# Substitutions in a minibinder against a DUF3907 family protein

The target was a DUF3907 family protein from Pseudalkalibacillus caeni.

Target sequence: MNRVTSHTIARLEQTRILLTDIHGTMENFLNETTVTGLVESLPDADRNYYAGILSSLRRLAVFSEEGIEICNRIKKQNDFEVKAEKALQWVFLRCVEEFFSPKGDFWYENSRAAYTGNLSIRFHFFVPDKIKDLFSTLEKPFGELREELELYQAS

Starting binder: DDDDDDDDDIERLSRQLREIWNRIDDDDYAGGDYDAAVARAIVRTAYLLLAFAEVFGDDDARRALRRLLDRLARMIDR

Predicted structure:
């Protein structure tokens, strides 16, 4: 086994571990949280905003689960490095980029805060502490995953 | 018949799946409707097939996804 293959195996394993943590955290939150529950004490809350956040999280949880399954399926065969690269690029696009720069734009990354190492995710409108706490918990494993996979970012 | 232009087909299937997901992933349907739960389970399967088609070039997964999405589209239009 050469050094390049050994690094790729380790990267797939680290990716699977981080995605397992991420997926479990999001699934636990989603199982305990509904739009109605979030707005129960907020008489003027925009239900559509919280519905959008939860919808985006549900999709991200599915992608994280699929990323775990893809990483588990990669076999050491003739095209291992090509398949591994495609899998890790897929995880970067569907999981990492979608968390830090979601297409739905229900939250966003503040680039100045990201540069200083502070919690970087910001919301366009007020969110309850339950949502803030979730995102502060997710930023570490997603940040580690971004660091691990940034070399696979599509040009 | 089948279209073997894989890149265009996969992109179209991905957009179709996202549109279906957006229509059925509505928190206002969180009332425990069995049909809604079944639809969500089918969409999760469709995302797995899409991922396999995208990452592994799995033509069987791509064809299964196309058939599944056609079925879902007809269910939604009813």
């Amino acid at each position: 086994m050469n050094r390049v293959t050994s690094h790729t195996i380790a990267r797939l394993e680290q990716t699977r571990i981080l995605l397992t943590d991420i997926h479990g955290t999001m699934e636990n939150f989603l199982n305990e949280t509904t739009v109605t529950g979030l707005v129960e004490s907020l008489p003027d809350a925009d239900r559509n905003y919280y519905a959008g956040i939860l919808s985006s999280l549900r999709r991200l949880a599915v992608f994280s689960e699929e990323g775990i399954e893809i990483c588990n399926r990669i076999k050491k065969q003739n095209d291992f490095e090509v398949k591994a690269e495609k899998a890790l690029q897929w995880v970067f696009l569907r999981c990492v980029e979608e968390f830090f720069s979601p297409k739905g734009d229900f939250w966003y990354e503040n680039s100045r805060a990201a540069y200083t190492g502070n919690l970087s995710i910001r919301f366009h409108f007020f969110v309850p502490d339950k949502i803030k706490d979730l995102f502060s918990t997710l930023e570490k494993p997603f940040g580690e995953l971004r660091e691990e996979l940034e070399l696979y970012q599509a040009s | 018949d089948d279209d073997d232009d894989d890149d265009d087909d996969i992109e179209r299937l991905s957009r179709q799946l996202r549109e279906i997901w957006n229509r059925i992933d509505d928190d206002d349907y969180a009332g425990g409707d069995y049909d809604a739960a079944v639809a969500r389970a089918i969409v999760r399967t469709a995302y797995l097939l899409l991922a396999f088609a995208e990452v592994f070039g799995d033509d069987d997964a791509r064809r299964a996804l196309r058939r599944l999405l056609d079925r879902l589209a007809r269910m939604i239009d009813r």

All structures and outcomes here were computed, and none was tested experimentally.

## The two contacting helices

Round 1 combined Y47F and A51M in the binder's second helix, and in prediction the variant looked like a worse binder than its parent, the starting design. Y47 had rested on the target's V62 and F63, and A51 on its I70 and W90. Losing a hydroxyl or crowding a small site could have mattered, but no reliable pose emerged to tell which.

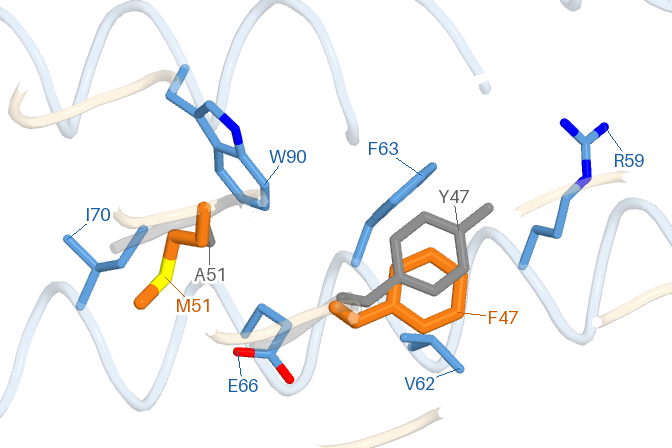
Y47F and A51M near the target's V62, F63, I70 and W90, with old side chains gray, new ones orange and target residues blue. Here and below, any dashes link polar atoms that lie close in one sampled model; the description keeps to bonds found in a majority of the models.

Round 2, with R18K, R44K and F56M, was predicted to bind less tightly than the parent. R18 had touched the target's R59 and K103, R44 had paired with its E65, and F56 had covered its I70, I74 and K83. The substitutions were chemically mild, yet the variant's placement became uncertain.

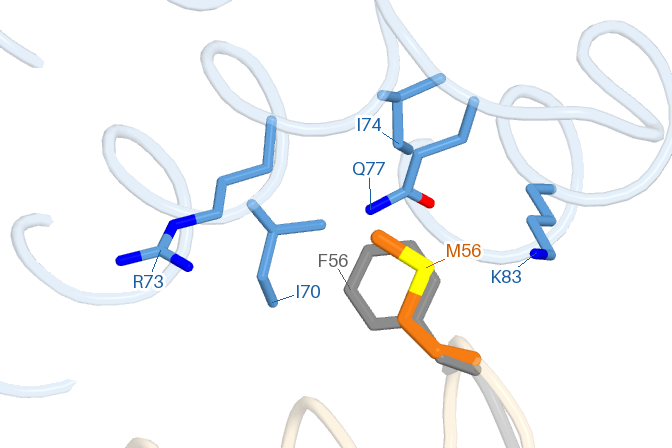
F56M beside the target's I70, I74 and K83.

Round 3 tried S14W in the first helix, which seemed to help predicted binding, and this variant became the parent. Serine had only grazed the target's R94, whereas tryptophan lay against F63, W90 and R94. The large ring probably filled an unused aromatic patch. The binder's E11 also gained a salt bridge to the target's R94.

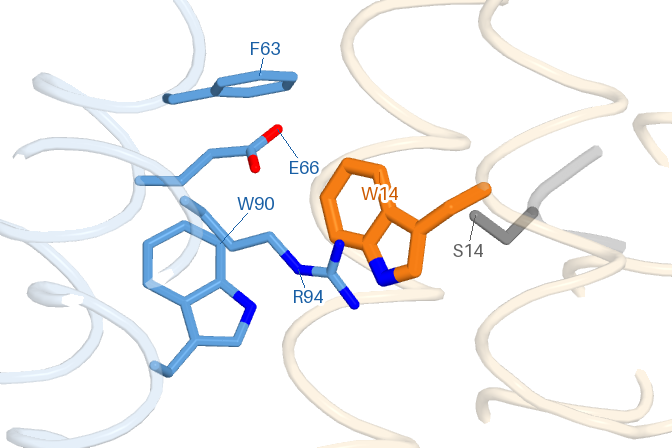
S14W with the target's F63, W90 and R94.

Round 4 brought W14R, R18F and V43A, and the modelled variant looked like a far worse binder, with no dependable pose. V43 had made no lasting contact, while W14 and R18 both had. Removing the ring from the target's F63 and W90 was a plausible cause, though not an isolated one.

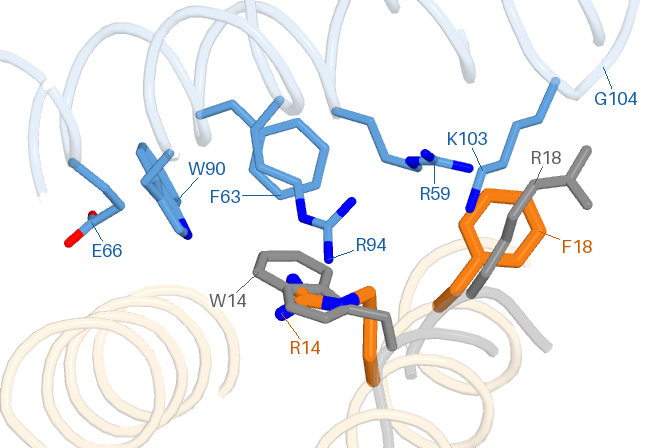
W14R and R18F near the target's R59, F63, W90 and R94.

## The target's basic edge and neighbouring surface

Round 5, D27E, was expected to bind less tightly than the parent. D27 had paired with the target's R58 in the starting design, but in this parent it had no consistent contact, and neither did the glutamate. The binder's R18 no longer sat close to the target's like-charged R59, so the contacts did not explain the decline.

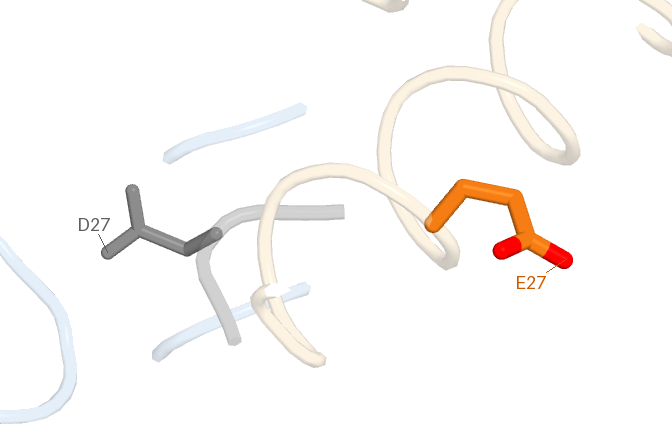
D27E, with the old binder laid onto the new pose and no target residue close enough to draw.

Round 6 made W21Y, D25G and F52L, which seemed to hurt predicted binding badly and left no trustworthy pose. W21 had hydrogen-bonded to the target's S55 and leaned on R58, R59 and V62. D25 had engaged the same S55 and R58, and F52 the target's I70 and R73. Glycine removed a salt-bridging group and may also have loosened the helix.

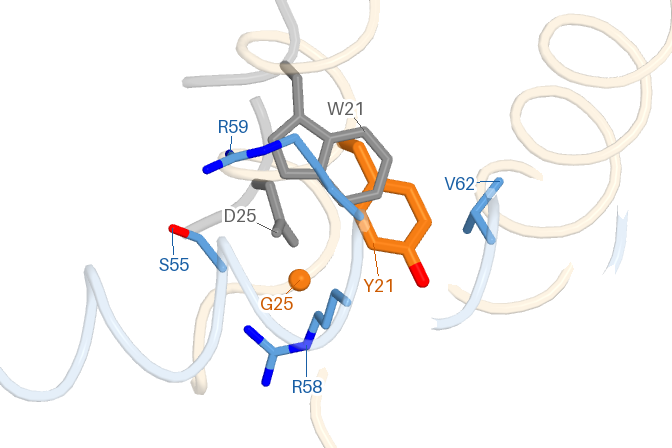
W21Y and D25G beside the target's S55, R58, R59 and V62.

Round 7 paired W14Q with F56K and looked, computationally, like a far worse binder that could not be placed reliably. W14 had covered the target's F63 and W90, and F56 its I74, Q77 and K83. Both rings gave way to polar side chains, and the new lysine may have been repelled by the target's K83.

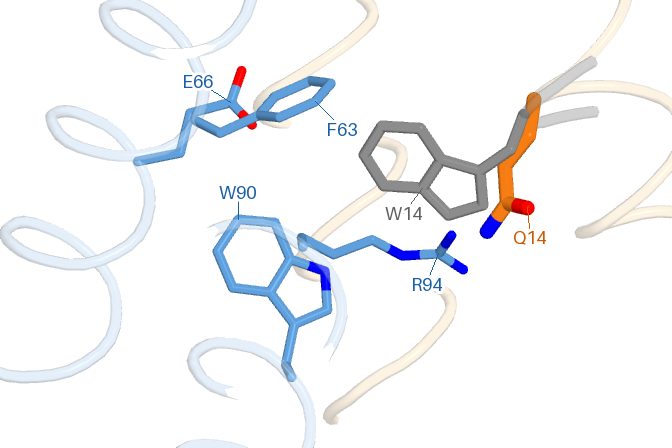
W14Q laid onto the earlier design's pose, near the target's F63, W90 and R94.

Round 8, with R15E and A37P, was predicted to bind more tightly, and both substitutions passed into the new parent. Neither position held a steady target contact before or after, so contacts offered no explanation. Glutamate may have suited the target's positively charged face, or proline the beginning of the second helix.

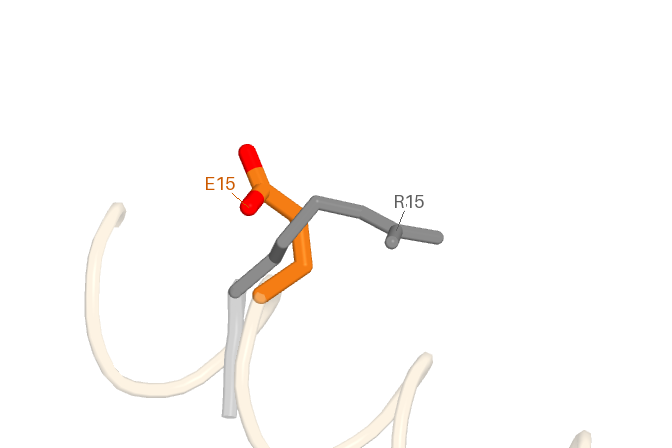
R15E, with no target residue near enough to be shown.

Round 9 tested W21M, L48W and F56Y, which seemed very harmful to modelled binding. Methionine could not reproduce W21's hydrogen bonds to the target's S55. The other substitutions added bulk where L48 had met the target's E66, and a hydroxyl where F56 had met its I70 and I74. Without a credible pose, these effects could not be separated.

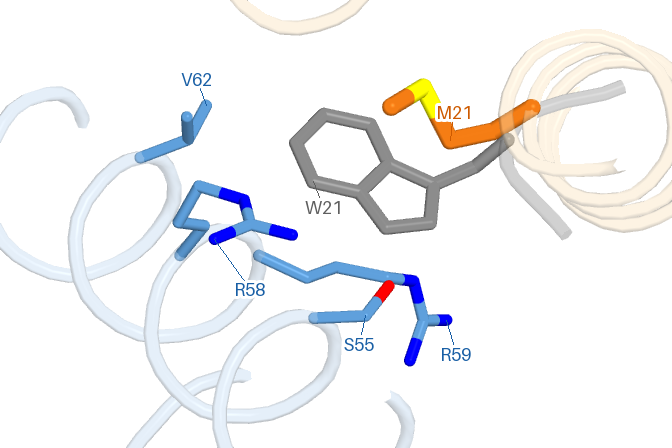
W21M laid onto the earlier design's pose, beside the target's S55, R58, R59 and V62.

## The aromatic patch and the central helix

Round 10 made W14R and R18F, and the prediction looked far worse than the parent's. Unlike tryptophan, R14 missed the target's F63 and W90 and put a positive charge beside its R94. F18 still touched the target's R59, now without a charge conflict, but no longer K103. The binder's W21 and Y47 also lost hydrogen bonds. Position 14 was the likelier culprit.

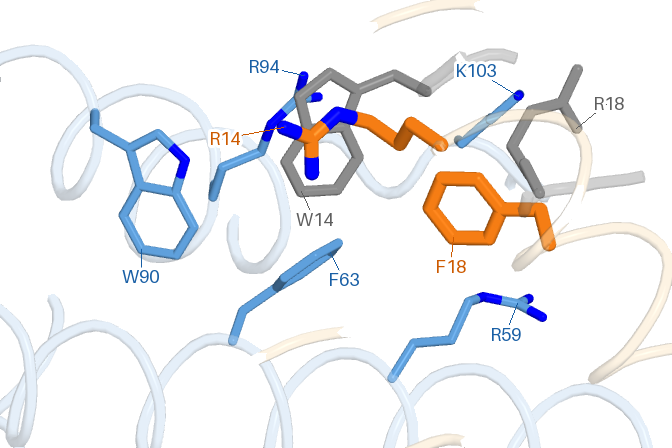
W14R and R18F with the target's R59, F63, W90, R94 and K103.

Round 11, with L48F and F52Y, was computed to bind about as tightly as the parent, which was retained. Position 48 moved from the target's E66 to E69, I70 and R73, while Y52 gave up R73 and only brushed I70. The binder shifted and its E11 reached the target's R59 and K103, so gains and losses may have cancelled.

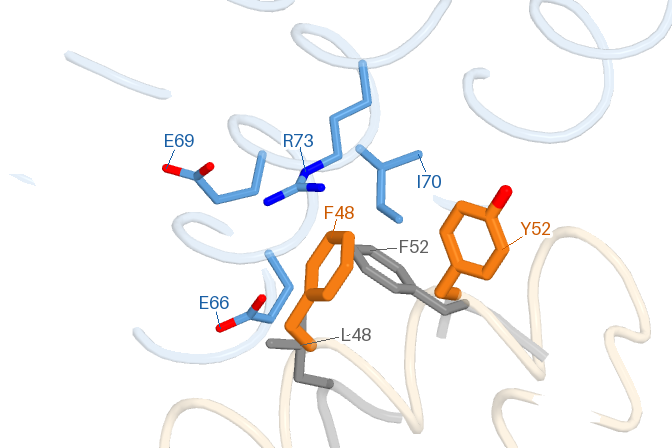
L48F and F52Y along the target's E66, E69, I70 and R73.

Round 12 combined D33N, P37A and Y47L and seemed to hurt predicted binding severely. Positions 33 and 37 had no regular target contact either way. L47 kept the target's F63 but lost V62 and tyrosine's hydrogen bond to R59, and the binder's W21 lost its bonds to the target's S55. The missing tyrosine was suspect, although P37A also undid part of round 8.

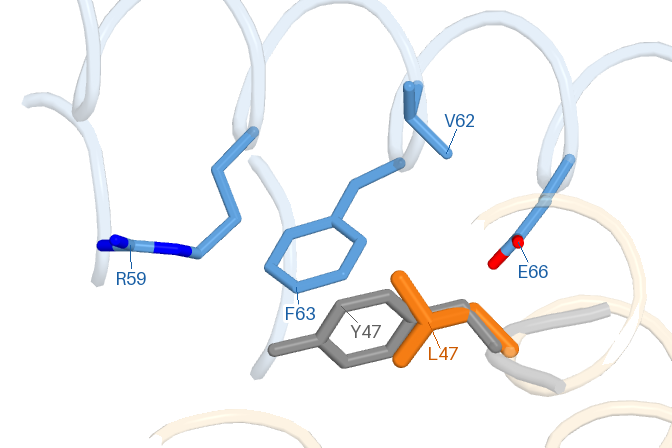
Y47L facing the target's R59, V62 and F63.

Round 13 coupled W14R with V55I and looked like a far worse binder in the model, which settled on no convincing pose. V55 had nestled among the target's I70, K86, A87 and W90, where isoleucine might have been too large. However, the loss of W14 could have been enough by itself.

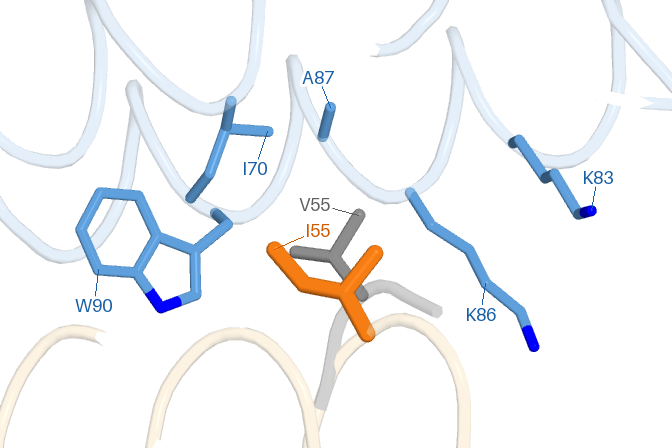
V55I among the target's I70, K86, A87 and W90.

Round 14, F52L alone, was expected to bind about as tightly as the parent and was not kept. Leucine held on to the target's R73 while losing I70. The ring therefore appeared dispensable, which pointed to the W21 and D25 substitutions as the trouble in round 6.

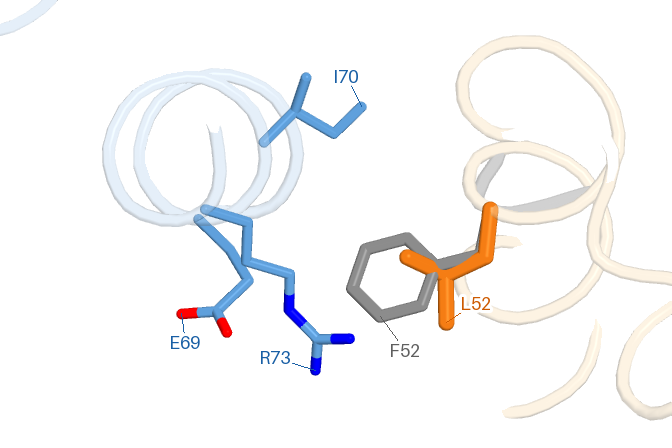
F52L beside the target's I70 and R73.

Round 15 tried Y47N, which seemed to damage predicted binding greatly. Asparagine only skimmed the target's V62, F63 and E66 and lost the hydrogen bond to R59. The binder's R40 also came near the target's like-charged R58. A short polar side chain probably could not replace tyrosine's reach and hydrophobic surface.

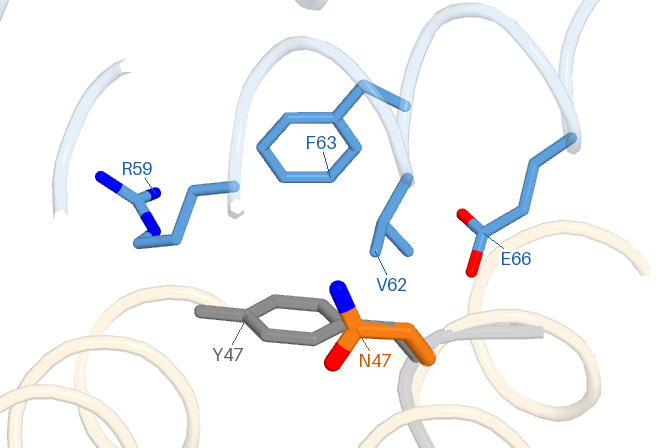
Y47N near the target's R59, V62, F63 and E66.

## Both ends of the binding face

Round 16 introduced W21V, D25Y and F52Y, and the variant looked far worse in prediction, with its position unresolved. Valine lacked W21's size and its hydrogen bonds to the target's S55, and tyrosine lacked the charge that paired D25 with the target's R58. F52Y had been tolerated in round 11, making the first two substitutions likelier causes.

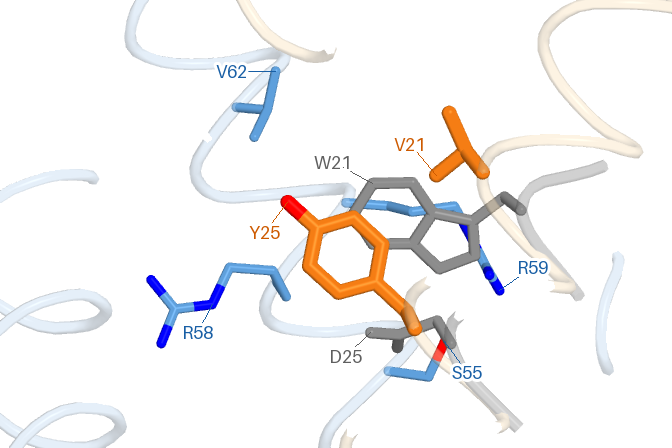
W21V and D25Y by the target's S55, R58, R59 and V62.

Round 17, L48Q, was predicted to bind far less tightly. Glutamine still lay against the target's E66, but the backbone hydrogen bond to it disappeared, as did those from the binder's W21 to the target's S55. A nonpolar side chain may have seated the helix better, even beside an acidic residue.

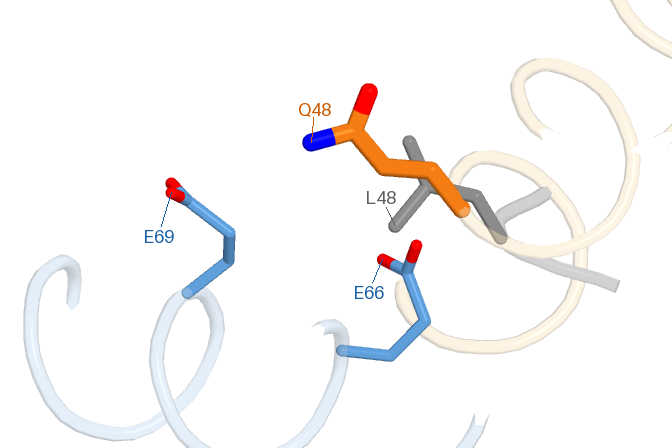
L48Q next to the target's E66 and E69.

Round 18 combined R18F, V55A and R62L, which seemed to help modelled binding and gave the next parent. F18 removed the charge conflict with the target's R59 and spread over R59, V62 and F63. A55 kept only the target's W90 from valine's contacts, and binder position 62 had no steady contact in either form.

The binder shifted, bringing its E11 to the target's R59 and its Y47 and A51 onto the target's E66, while its W21 lost the hydrogen bonds to the target's S55. No single substitution could be credited, but the result supported W14R as the problem in rounds 4 and 10.

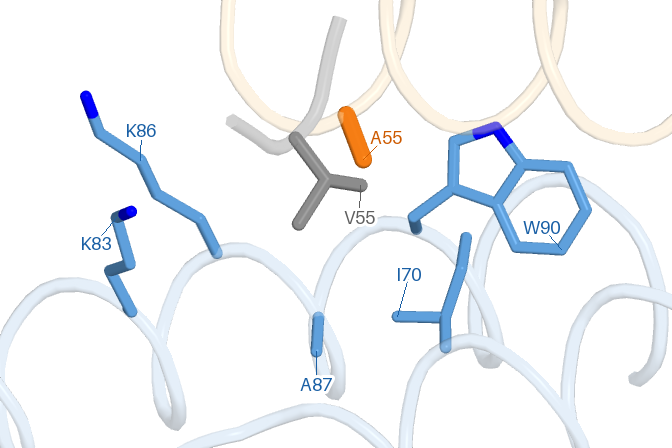
V55A with the target's I70, K86, A87 and W90.

Round 19 applied F52L to this parent, and it looked neither better nor worse in predicted binding, so F52 stayed. Leucine made only glancing contact where phenylalanine had rested on the target's I70 and R73. The binder's W14 also lost the target's W90, and its L48 the target's E66, at no apparent cost.

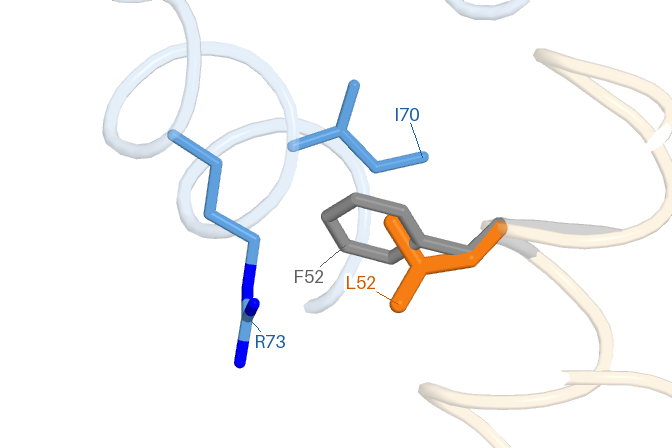
F52L near the target's I70 and R73.

## The interface as a whole

The best design came from round 18 and carried S14W, R15E, R18F, A37P, V55A and R62L. It had a confidently modelled interface and was predicted to bind far better than the start.

Final binder: DDDDDDDDDIERLWEQLFEIWNRIDDDDYAGGDYDAPVARAIVRTAYLLLAFAEAFGDDDALRALRRLLDRLARMIDR

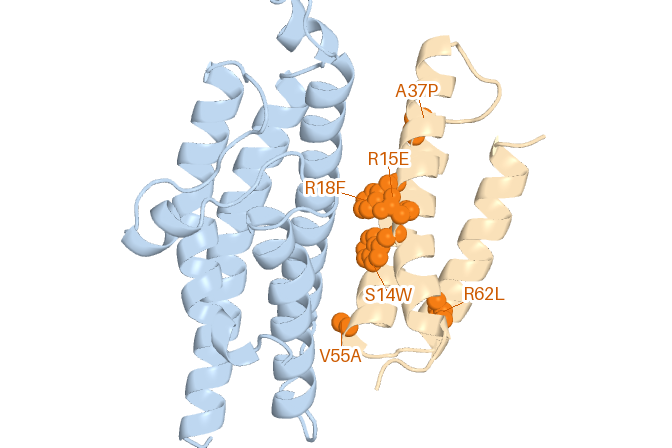
The final complex, with the target pale blue, the binder pale orange and side chains that differ from the start as orange spheres.

The predictions favored aromatic cover for the target's V62, F63 and W90. The clearest single-substitution evidence supported tryptophan at binder position 14, tyrosine at 47 and leucine over glutamine at 48. F18 joined this cover, small A51 and A55 sat against the target's W90, and F56 reached its I70 and I74, although those choices were never isolated. Position 52 accepted phenylalanine or leucine.

Around that core, the best model placed acids against the target's basic residues: E11 with R59, R94 and K103, E15 with R59, and E54 with R94. The predictions argued against arginine at binder position 14 and against polar amides at 14, 47 or 48. Combinations replacing W21 or D25 also fared badly, so both were best left alone, even though neither featured in the final interface.